The starting design was a 69-residue minibinder that lay with its third and fourth helices against a peroxiredoxin from an Alphaproteobacteria bacterium.

Target sequence: MSDSNTEKLPISKLSLIVQSGDVYQIHYAFATASAALAINIPVTMFFTMAASRAVMGTGDQAGWRAMTTCAGQSGAEMDAGFSARNIGTMEELISACVALGARFLICEMGLKALDLERDTLRPDLKFEVGGLVTFLSDAERDGQIIYI

Starting design: QSKRERMIEIIREMAESEDEEEIEYLLEKAKALFGPGTPLVYALKFVARQVPPEHRRRVLERLLEIVED

In silico complex, binder last:
């Protein structure tokens, strides 16, 4: 008799509101999401407000690279330090989330608040546009919501 | 044969391996095949280095299903 990992899931779904302008916190939001996906917990990440910048652009122009930590270092500097220490880097964690089927929502209110354009969202995340009602309707009774 | 089929073979071998050195070798083959900066290679690096060994096989098998369509 094999273990049924599906029946032993600690929560049915992890739903993350990501609003932080601190790139440390954005990195850990992706770390948390990827860990949940690694144990078969479905994940929705809802980006809004300052965090929306992190998911604009691609490659060397990726927005998270120019954002700052609470200590004042750039996202690019933060991530280079993580790479040097064999900590999962931003693009590694994002790629894991995409490959393992995370759902990504972007909040129109957050885009308006920061004068950001939908067309600059990185296409690999395949963002769906929605608001907080969409996010809450996607959440599950036996799931958990994390605000970052 | 095709790059996709060769990558599927690499992922399948990673999922069946319990040898950390073999897993790192297979990750290097994946980097050489698709390039180190591609999303799939990033995801494989995540699995090899961040996912505990006891979950790795299952995660790689799920990733394989997604790649195989």
């Amino acid at each position: 008799m094999s273990d049924s990992n599906t029946e032993k899931l600690p929560i049915s779904k992890l739903s993350l509101i990501v609003q932080s302008g601190d790139v440390y916190q954005i990195h850990y939001a992706f770390a948390t999401a990827s860990a949940a996906l690694a144990i078969n917990i479905p994940v929705t990440m809802f980006f809004t407000m300052a965090a929306s910048r992190a998911v604009m652009g691609t490659g060397d122009q990726a927005g998270w690279r120019a954002m700052t930590t609470c200590a004042g270092q750039s996202g690019a500097e933060m991530d280079a330090g993580f790479s040097a220490r064999n900590i999962g880097t931003m693009e590694e964690l994002i790629s894991a989330c995409v490959a393992l089927g995370a759902r990504f929502l972007i909040c129109e209110m957050g885009l308006k608040a920061l004068d950001l354009e939908r067309d600059t969202l990185r296409p690999d995340l395949k963002f769906e546009v929605g608001g907080l009602v969409t996010f809450l309707s996607d959440a599950e009774r036996d799931g958990q919501i994390i605000y970052i | 044969q095709s790059k996709r089929e060769r990558m599927i073979e690499i992922i399948r071998e990673m999922a069946e391996s319990e040898d950390e050195e073999e897993i790192e070798y297979l990750l290097e083959k994946a980097k050489a095949l698709f390039g180190p900066g591609t999303p799939l290679v990033y995801a494989l690096k995540f699995v090899a280095r961040q996912v505990p060994p006891e979950h790795r096989r299952r995660v790689l098998e799920r990733l394989l299903e997604i790649v195989e369509d």

From the binder's third helix, Tyr42 rested on target Glu91, Glu92 and Ser95, Lys45 formed a salt bridge with Glu92, and Phe46 sat against Ser34, Leu93 and Ala96. From its fourth helix, His55, Val59 and Leu63 covered a nonpolar patch made of target Ala38, Ile39, Ala99 and Leu100, while Arg58 and Arg62 hydrogen-bonded to the target backbone.

All structures and outcomes described here were computed, and none was measured in an experiment. Each round was compared with the working design, the best one up to that point.

## Round 1: L63F

Binder Leu63, in the fourth helix, lay against target Ala99. With L63F, computed binding stayed about level. The ring reached both Ala99 and Leu100 on the target, and binder Ala43 settled against target Ser95. The extra contact brought no clear advantage, so the swap was not kept.

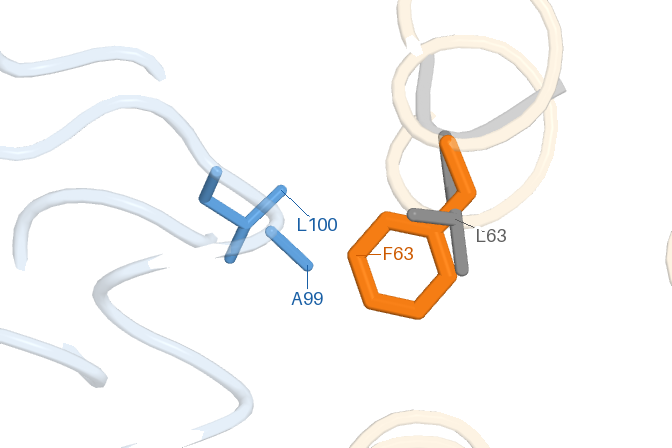
L63F beside target Ala99 and Leu100, with the old side chain gray, the new one orange and target residues blue. The close-ups each come from a single predicted structure, whose polar contacts are dashed; the discussion ignores those that don't recur across predictions.

## Round 2: K45G, F46Q, L63H

These swaps replaced binder Lys45, the salt-bridge partner of target Glu92; Phe46, on target Ser34, Leu93 and Ala96; and Leu63, on target Ala99. The variant was a far poorer predicted binder, with no reliable placement on the target. Losing a charge pair while making nonpolar contacts more polar probably removed too much, though the blame could not be divided among the swaps.

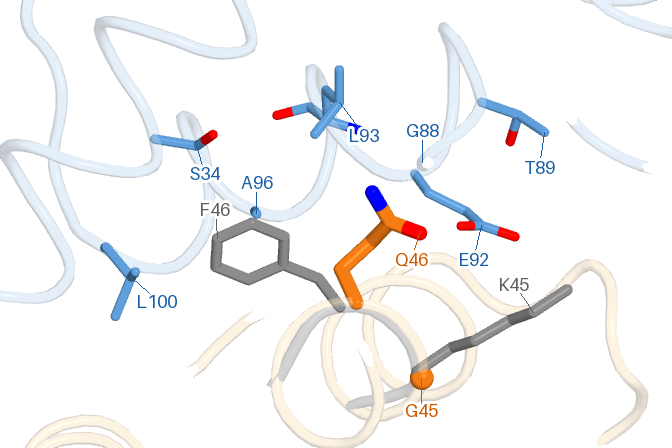
F46Q and K45G overlaid on the earlier pose, near target Ser34, Glu92, Leu93 and Ala96.

## Round 3: A43K

Binder Ala43, in the third helix, only grazed target Ser95, Ala96 and Ala99. A43K caused a large predicted loss, and no convincing complex emerged. The position faces the target helix closely, so a long, charged side chain probably found neither room nor an acidic partner.

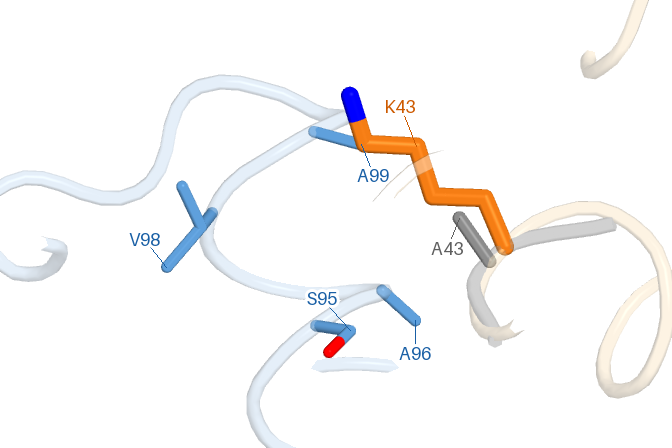
A43K overlaid on the earlier pose, near target Ser95, Ala96, Val98 and Ala99.

## Round 4: F46V

F46V shortened the binder side chain that rested on target Ser34, Leu93 and Ala96. The modelled interface deteriorated sharply, leaving the binder's position uncertain. Valine is hydrophobic, but it was probably too short to fill the space between these target residues, and its branched shape is less suited to a helix.

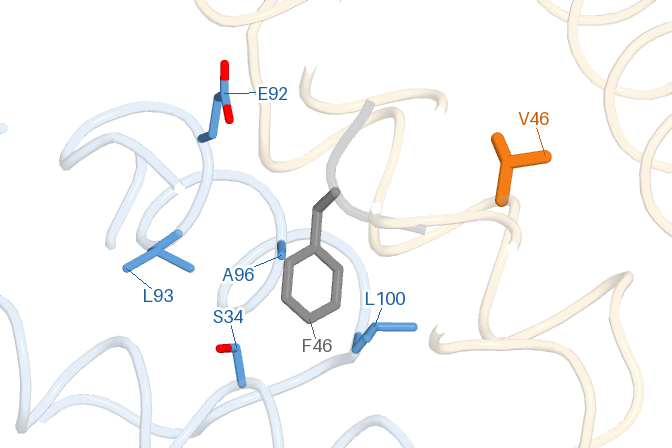
F46V overlaid on the earlier pose, near target Ser34, Leu93 and Ala96.

## Round 5: L63K

L63K put a positive charge where binder Leu63 touched target Ala99. Computed binding went down steeply, and no dependable binding mode was found. Since phenylalanine had been tolerated here, charge was a likelier cause than size: the nonpolar target surface offered little to compensate for taking an amino group out of water.

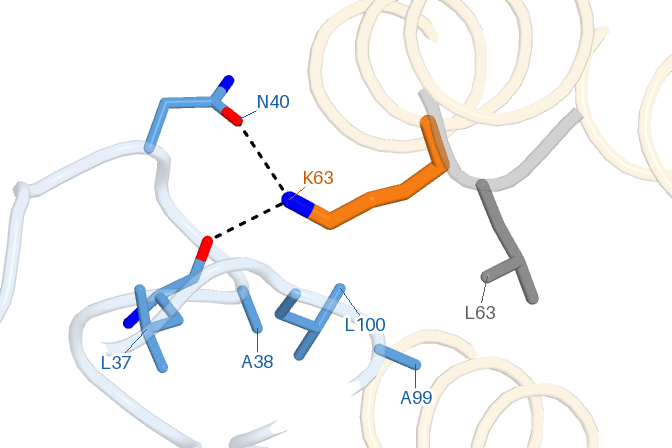
L63K with target Leu37, Ala38, Asn40, Ala99 and Leu100.

## Round 6: Y42L

Binder Tyr42 lay across target Glu91, Glu92 and Ser95. Y42L gave a large predicted gain and became the working design. Leucine stayed against both glutamates but no longer made steady contact with Ser95. The contacts alone did not explain the gain. Possibly a compact, helix-favoring side chain fitted better against the nonpolar stems of the glutamates.

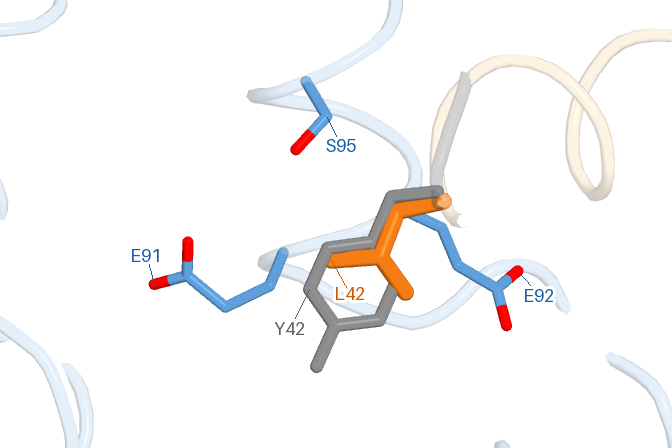
Y42L with target Glu91, Glu92 and Ser95.

## Round 7: P39E, R58E, R62G

In the working design, binder Pro39 brushed target Ser95. Binder Arg58 hydrogen-bonded to the backbone of target Ala38 and leaned on Ile39 and Asn40, while binder Arg62 bonded to target Asn40 and the Leu100 backbone. Together, P39E, R58E and R62G were expected to hurt badly, and the binder had no well-defined placement. Neither glutamate nor glycine can replace arginine's side-chain hydrogen-bond donors, which was a plausible cause, but no swap was tested alone.

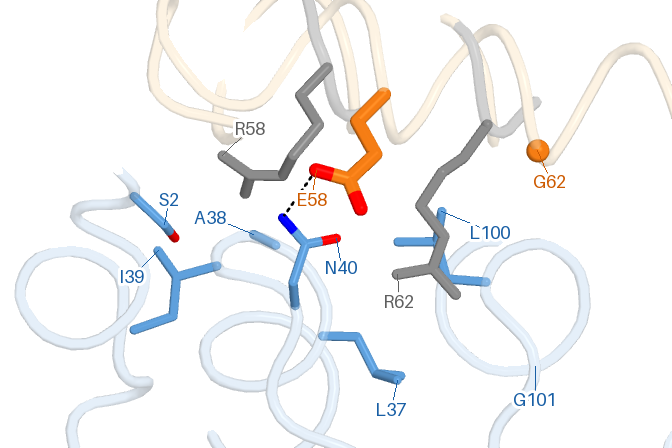
R58E and R62G with target Ala38, Ile39, Asn40 and Leu100.

## Round 8: L42N, Q50M, R58L

This round changed binder Leu42, on target Glu91 and Glu92; Gln50, in light contact with the target loop from Asn86 to Gly88; and Arg58, bonded to the target Ala38 backbone. The result was a much poorer predicted binder that could not be placed with confidence. A polar residue at binder position 42 and the missing donor at 58 may both have contributed.

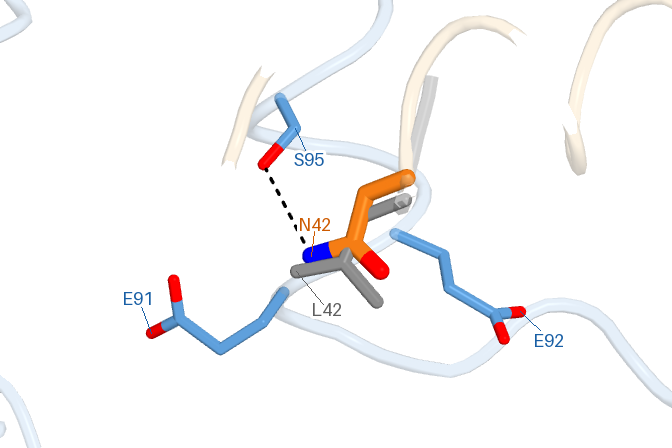
L42N with target Glu91, Glu92 and Ser95.

## Round 9: F46W

Binder Phe46 now touched target Ser34, Ala38, Leu93 and Ala96. With F46W the modelled interface improved, and the swap joined Y42L in the working design. Tryptophan kept Ser34, Ala38 and Ala96 and traded Leu93 for Leu100. Binder Gln50 also came against target Gly88 and bonded to the Asn86 backbone. The larger ring probably filled the space between the target helices more fully, consistent with the loss seen for valine.

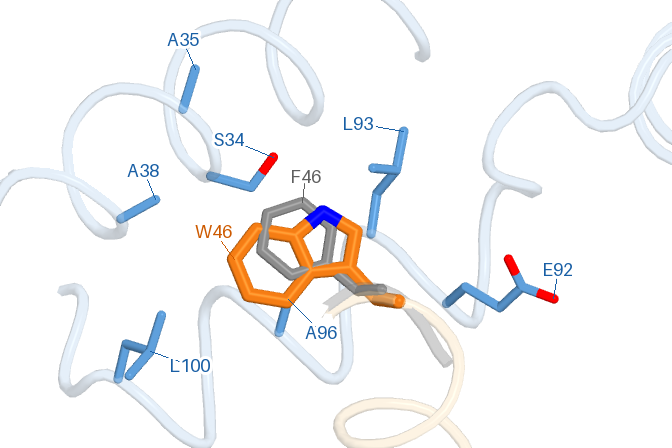
F46W with target Ser34, Ala38, Leu93, Ala96 and Leu100.

## Round 10: P39K, K45R, A48Y

Three third-helix residues changed: binder Pro39, which skimmed target Ser95; Lys45, paired with target Glu92; and Ala48, which had no lasting target contact. Computed binding went up, and P39K, K45R and A48Y were all carried forward.

Binder Lys39 lay along target Ser95 and Val98 and formed a salt bridge with Asp124. Binder Arg45 touched target Glu92 without the former salt bridge, and Tyr48 stayed clear of the target. Elsewhere, binder Trp46 gained a hydrogen bond to target Ser34 and contact with Glu92, and binder Arg49 bonded to the target Ser83 backbone. Binder Gln50 lost its bond to target Asn86, while Val59 and Leu63 eased away from target Leu100 and Ala99, respectively. The new charge pair may have helped, but the gain belonged to the set.

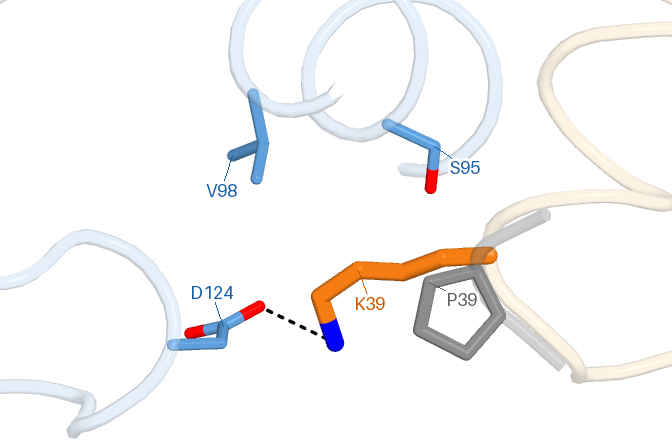
P39K with target Ser95, Val98 and Asp124.

## Round 11: Q50M

Binder Gln50 rested on target Gly88 and hydrogen-bonded to its backbone. Q50M left predicted binding essentially unchanged and was not adopted. Methionine gave up the bond, stayed on Gly88 and reached target Leu93, so nonpolar contact may have offset the lost polar one. This also made Q50M a less likely culprit in round 8.

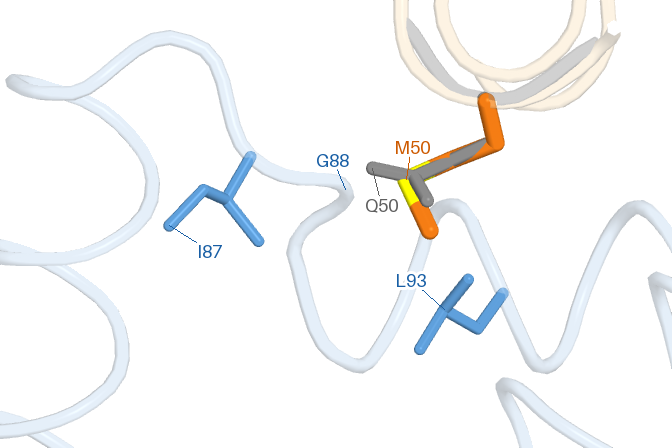
Q50M with target Ile87, Gly88 and Leu93.

## Round 12: R49Q

Binder Arg49 hydrogen-bonded to target Ser83 and Asn86, lay against Gly88 and formed a salt bridge with Glu92. R49Q produced a large predicted loss. Glutamine made only glancing contact with Asn86 and Glu92. Binder Arg45 and Trp46 also came away from target Glu92, and Trp46 lost its bond to Ser34. Binder Val59 and Leu63 regained contact around target Ala99 and Leu100, without making up the difference. Arginine's reach and charge apparently tied the target loop and the neighboring helix to the binder in a way glutamine could not.

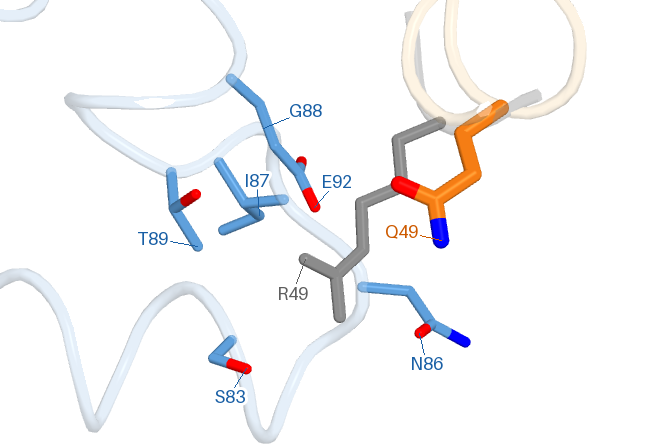
R49Q with target Ser83, Asn86, Gly88 and Glu92.

## Round 13: R49P, Q50H, R62K

These swaps altered binder Arg49, with its bonds to target Ser83, Asn86 and Glu92; Gln50, on target Gly88; and Arg62, bonded to target Asn40 and the backbone of Leu37 and Leu100. The modelled interface deteriorated severely, and no trustworthy arrangement remained. Proline was the leading suspect, since it removed an arginine that had mattered on its own and could distort the third helix.

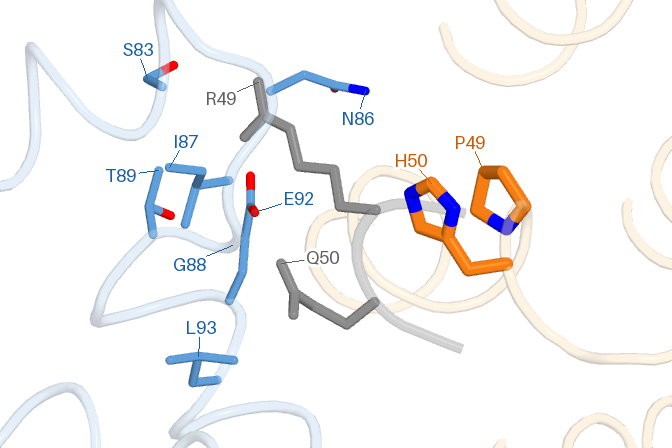
R49P and Q50H overlaid on the earlier pose, near target Ser83, Asn86, Gly88 and Glu92.

## Round 14: A43L, L63I, I66V

Binder Ala43 lightly touched target Ser95 and Ala96, Leu63 grazed target Ala99 and Leu100, and Ile66 rested on Ala99. Combining A43L, L63I and I66V made a poorer predicted binder. Leu43 pressed against target Ala96 and Ala99, but Ile63 had no steady contact and Val66 hardly reached Ala99. Binder Arg45 gained a salt bridge with target Glu92, while Lys39 lost its packing on Ser95, Val98 and Asp124. Bulk at position 43 may have nudged the helices apart, although the other swaps could also have been responsible.

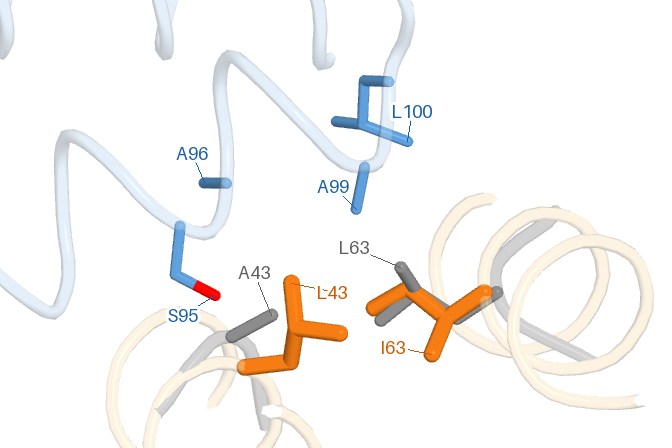
A43L and L63I with target Ser95, Ala96, Ala99 and Leu100.

## Round 15: R62K

Binder Arg62 lay on target Leu100 and donated hydrogen bonds to Asn40 and the backbone of Leu37 and Leu100. After R62K, computed binding held roughly steady, and the working design kept arginine. Lysine retained the Asn40 bond and the Leu100 contact but lost the backbone bonds. A long, positive donor seemed sufficient here, which also shifted suspicion in round 13 away from this swap.

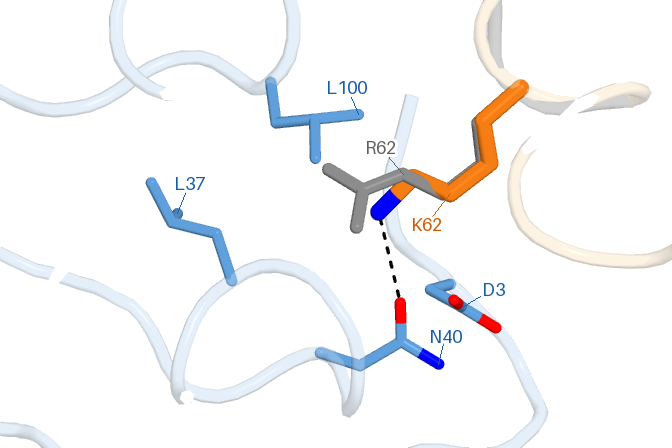
R62K with target Leu37, Asn40 and Leu100.

## Round 16: L42K

Binder Leu42 sat against target Glu91, Glu92 and Ser95. L42K was expected to hurt greatly. Lysine touched the same residues but formed no salt bridge with either glutamate. Binder Trp46 lost its bond to target Ser34, and Arg49 lost its bonds to the Ser83 side chain and Asn86 while gaining one to the Ile87 backbone. Binder Leu63 also met target Leu100. Despite its acidic neighbors, position 42 appeared to need a compact nonpolar side chain, perhaps to keep the nearby hydrogen bonds aligned.

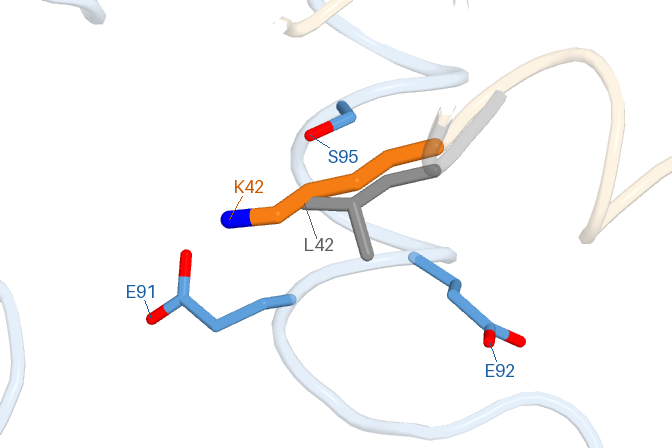
L42K with target Glu91, Glu92 and Ser95.

## The final design

The best design overall came from round 10 and carried P39K, Y42L, K45R, F46W and A48Y. It was a far better predicted binder than the start, with a confidently modelled interface.

Final design: QSKRERMIEIIREMAESEDEEEIEYLLEKAKALFGPGTKLVLALRWVYRQVPPEHRRRVLERLLEIVED

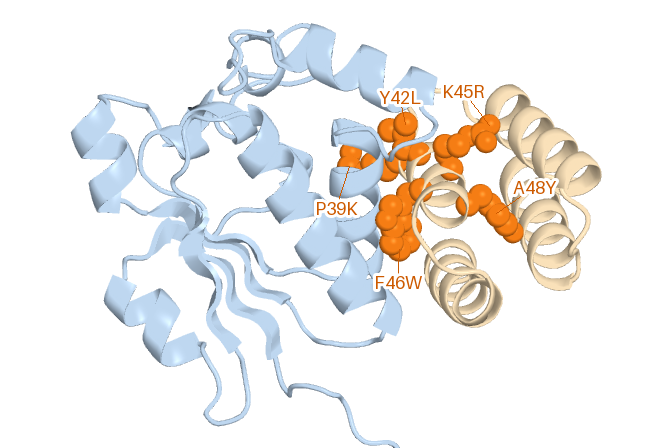
The whole final complex, with the target pale blue, the binder pale orange and side chains that differ from the start as orange spheres.

## What the target wants

The predictions favored an interface carried by binder positions 42, 46 and 49. Position 42 did best with leucine against target Glu91 and Glu92. Position 46 wanted a large aromatic, preferably tryptophan, between target Ser34, Ala38, Leu93, Ala96 and Leu100. Position 49 favored arginine, linking target Ser83 and Asn86 with Glu92.

Around that core, the models supported long, positive hydrogen-bond donors at binder positions 58 and 62, facing target Leu37 to Asn40 and Leu100, though 58 was never changed alone. Binder position 62 accepted arginine or lysine, 50 glutamine or methionine, and 63 leucine or phenylalanine. Binder Lys39, paired with target Asp124, was favored only as part of a set.

The predictions argued against shrinking binder position 46, replacing Arg49, enlarging Ala43, or putting lysine at 42 or 63. Even beside the target's glutamates, an added positive charge was no guarantee of a predicted gain.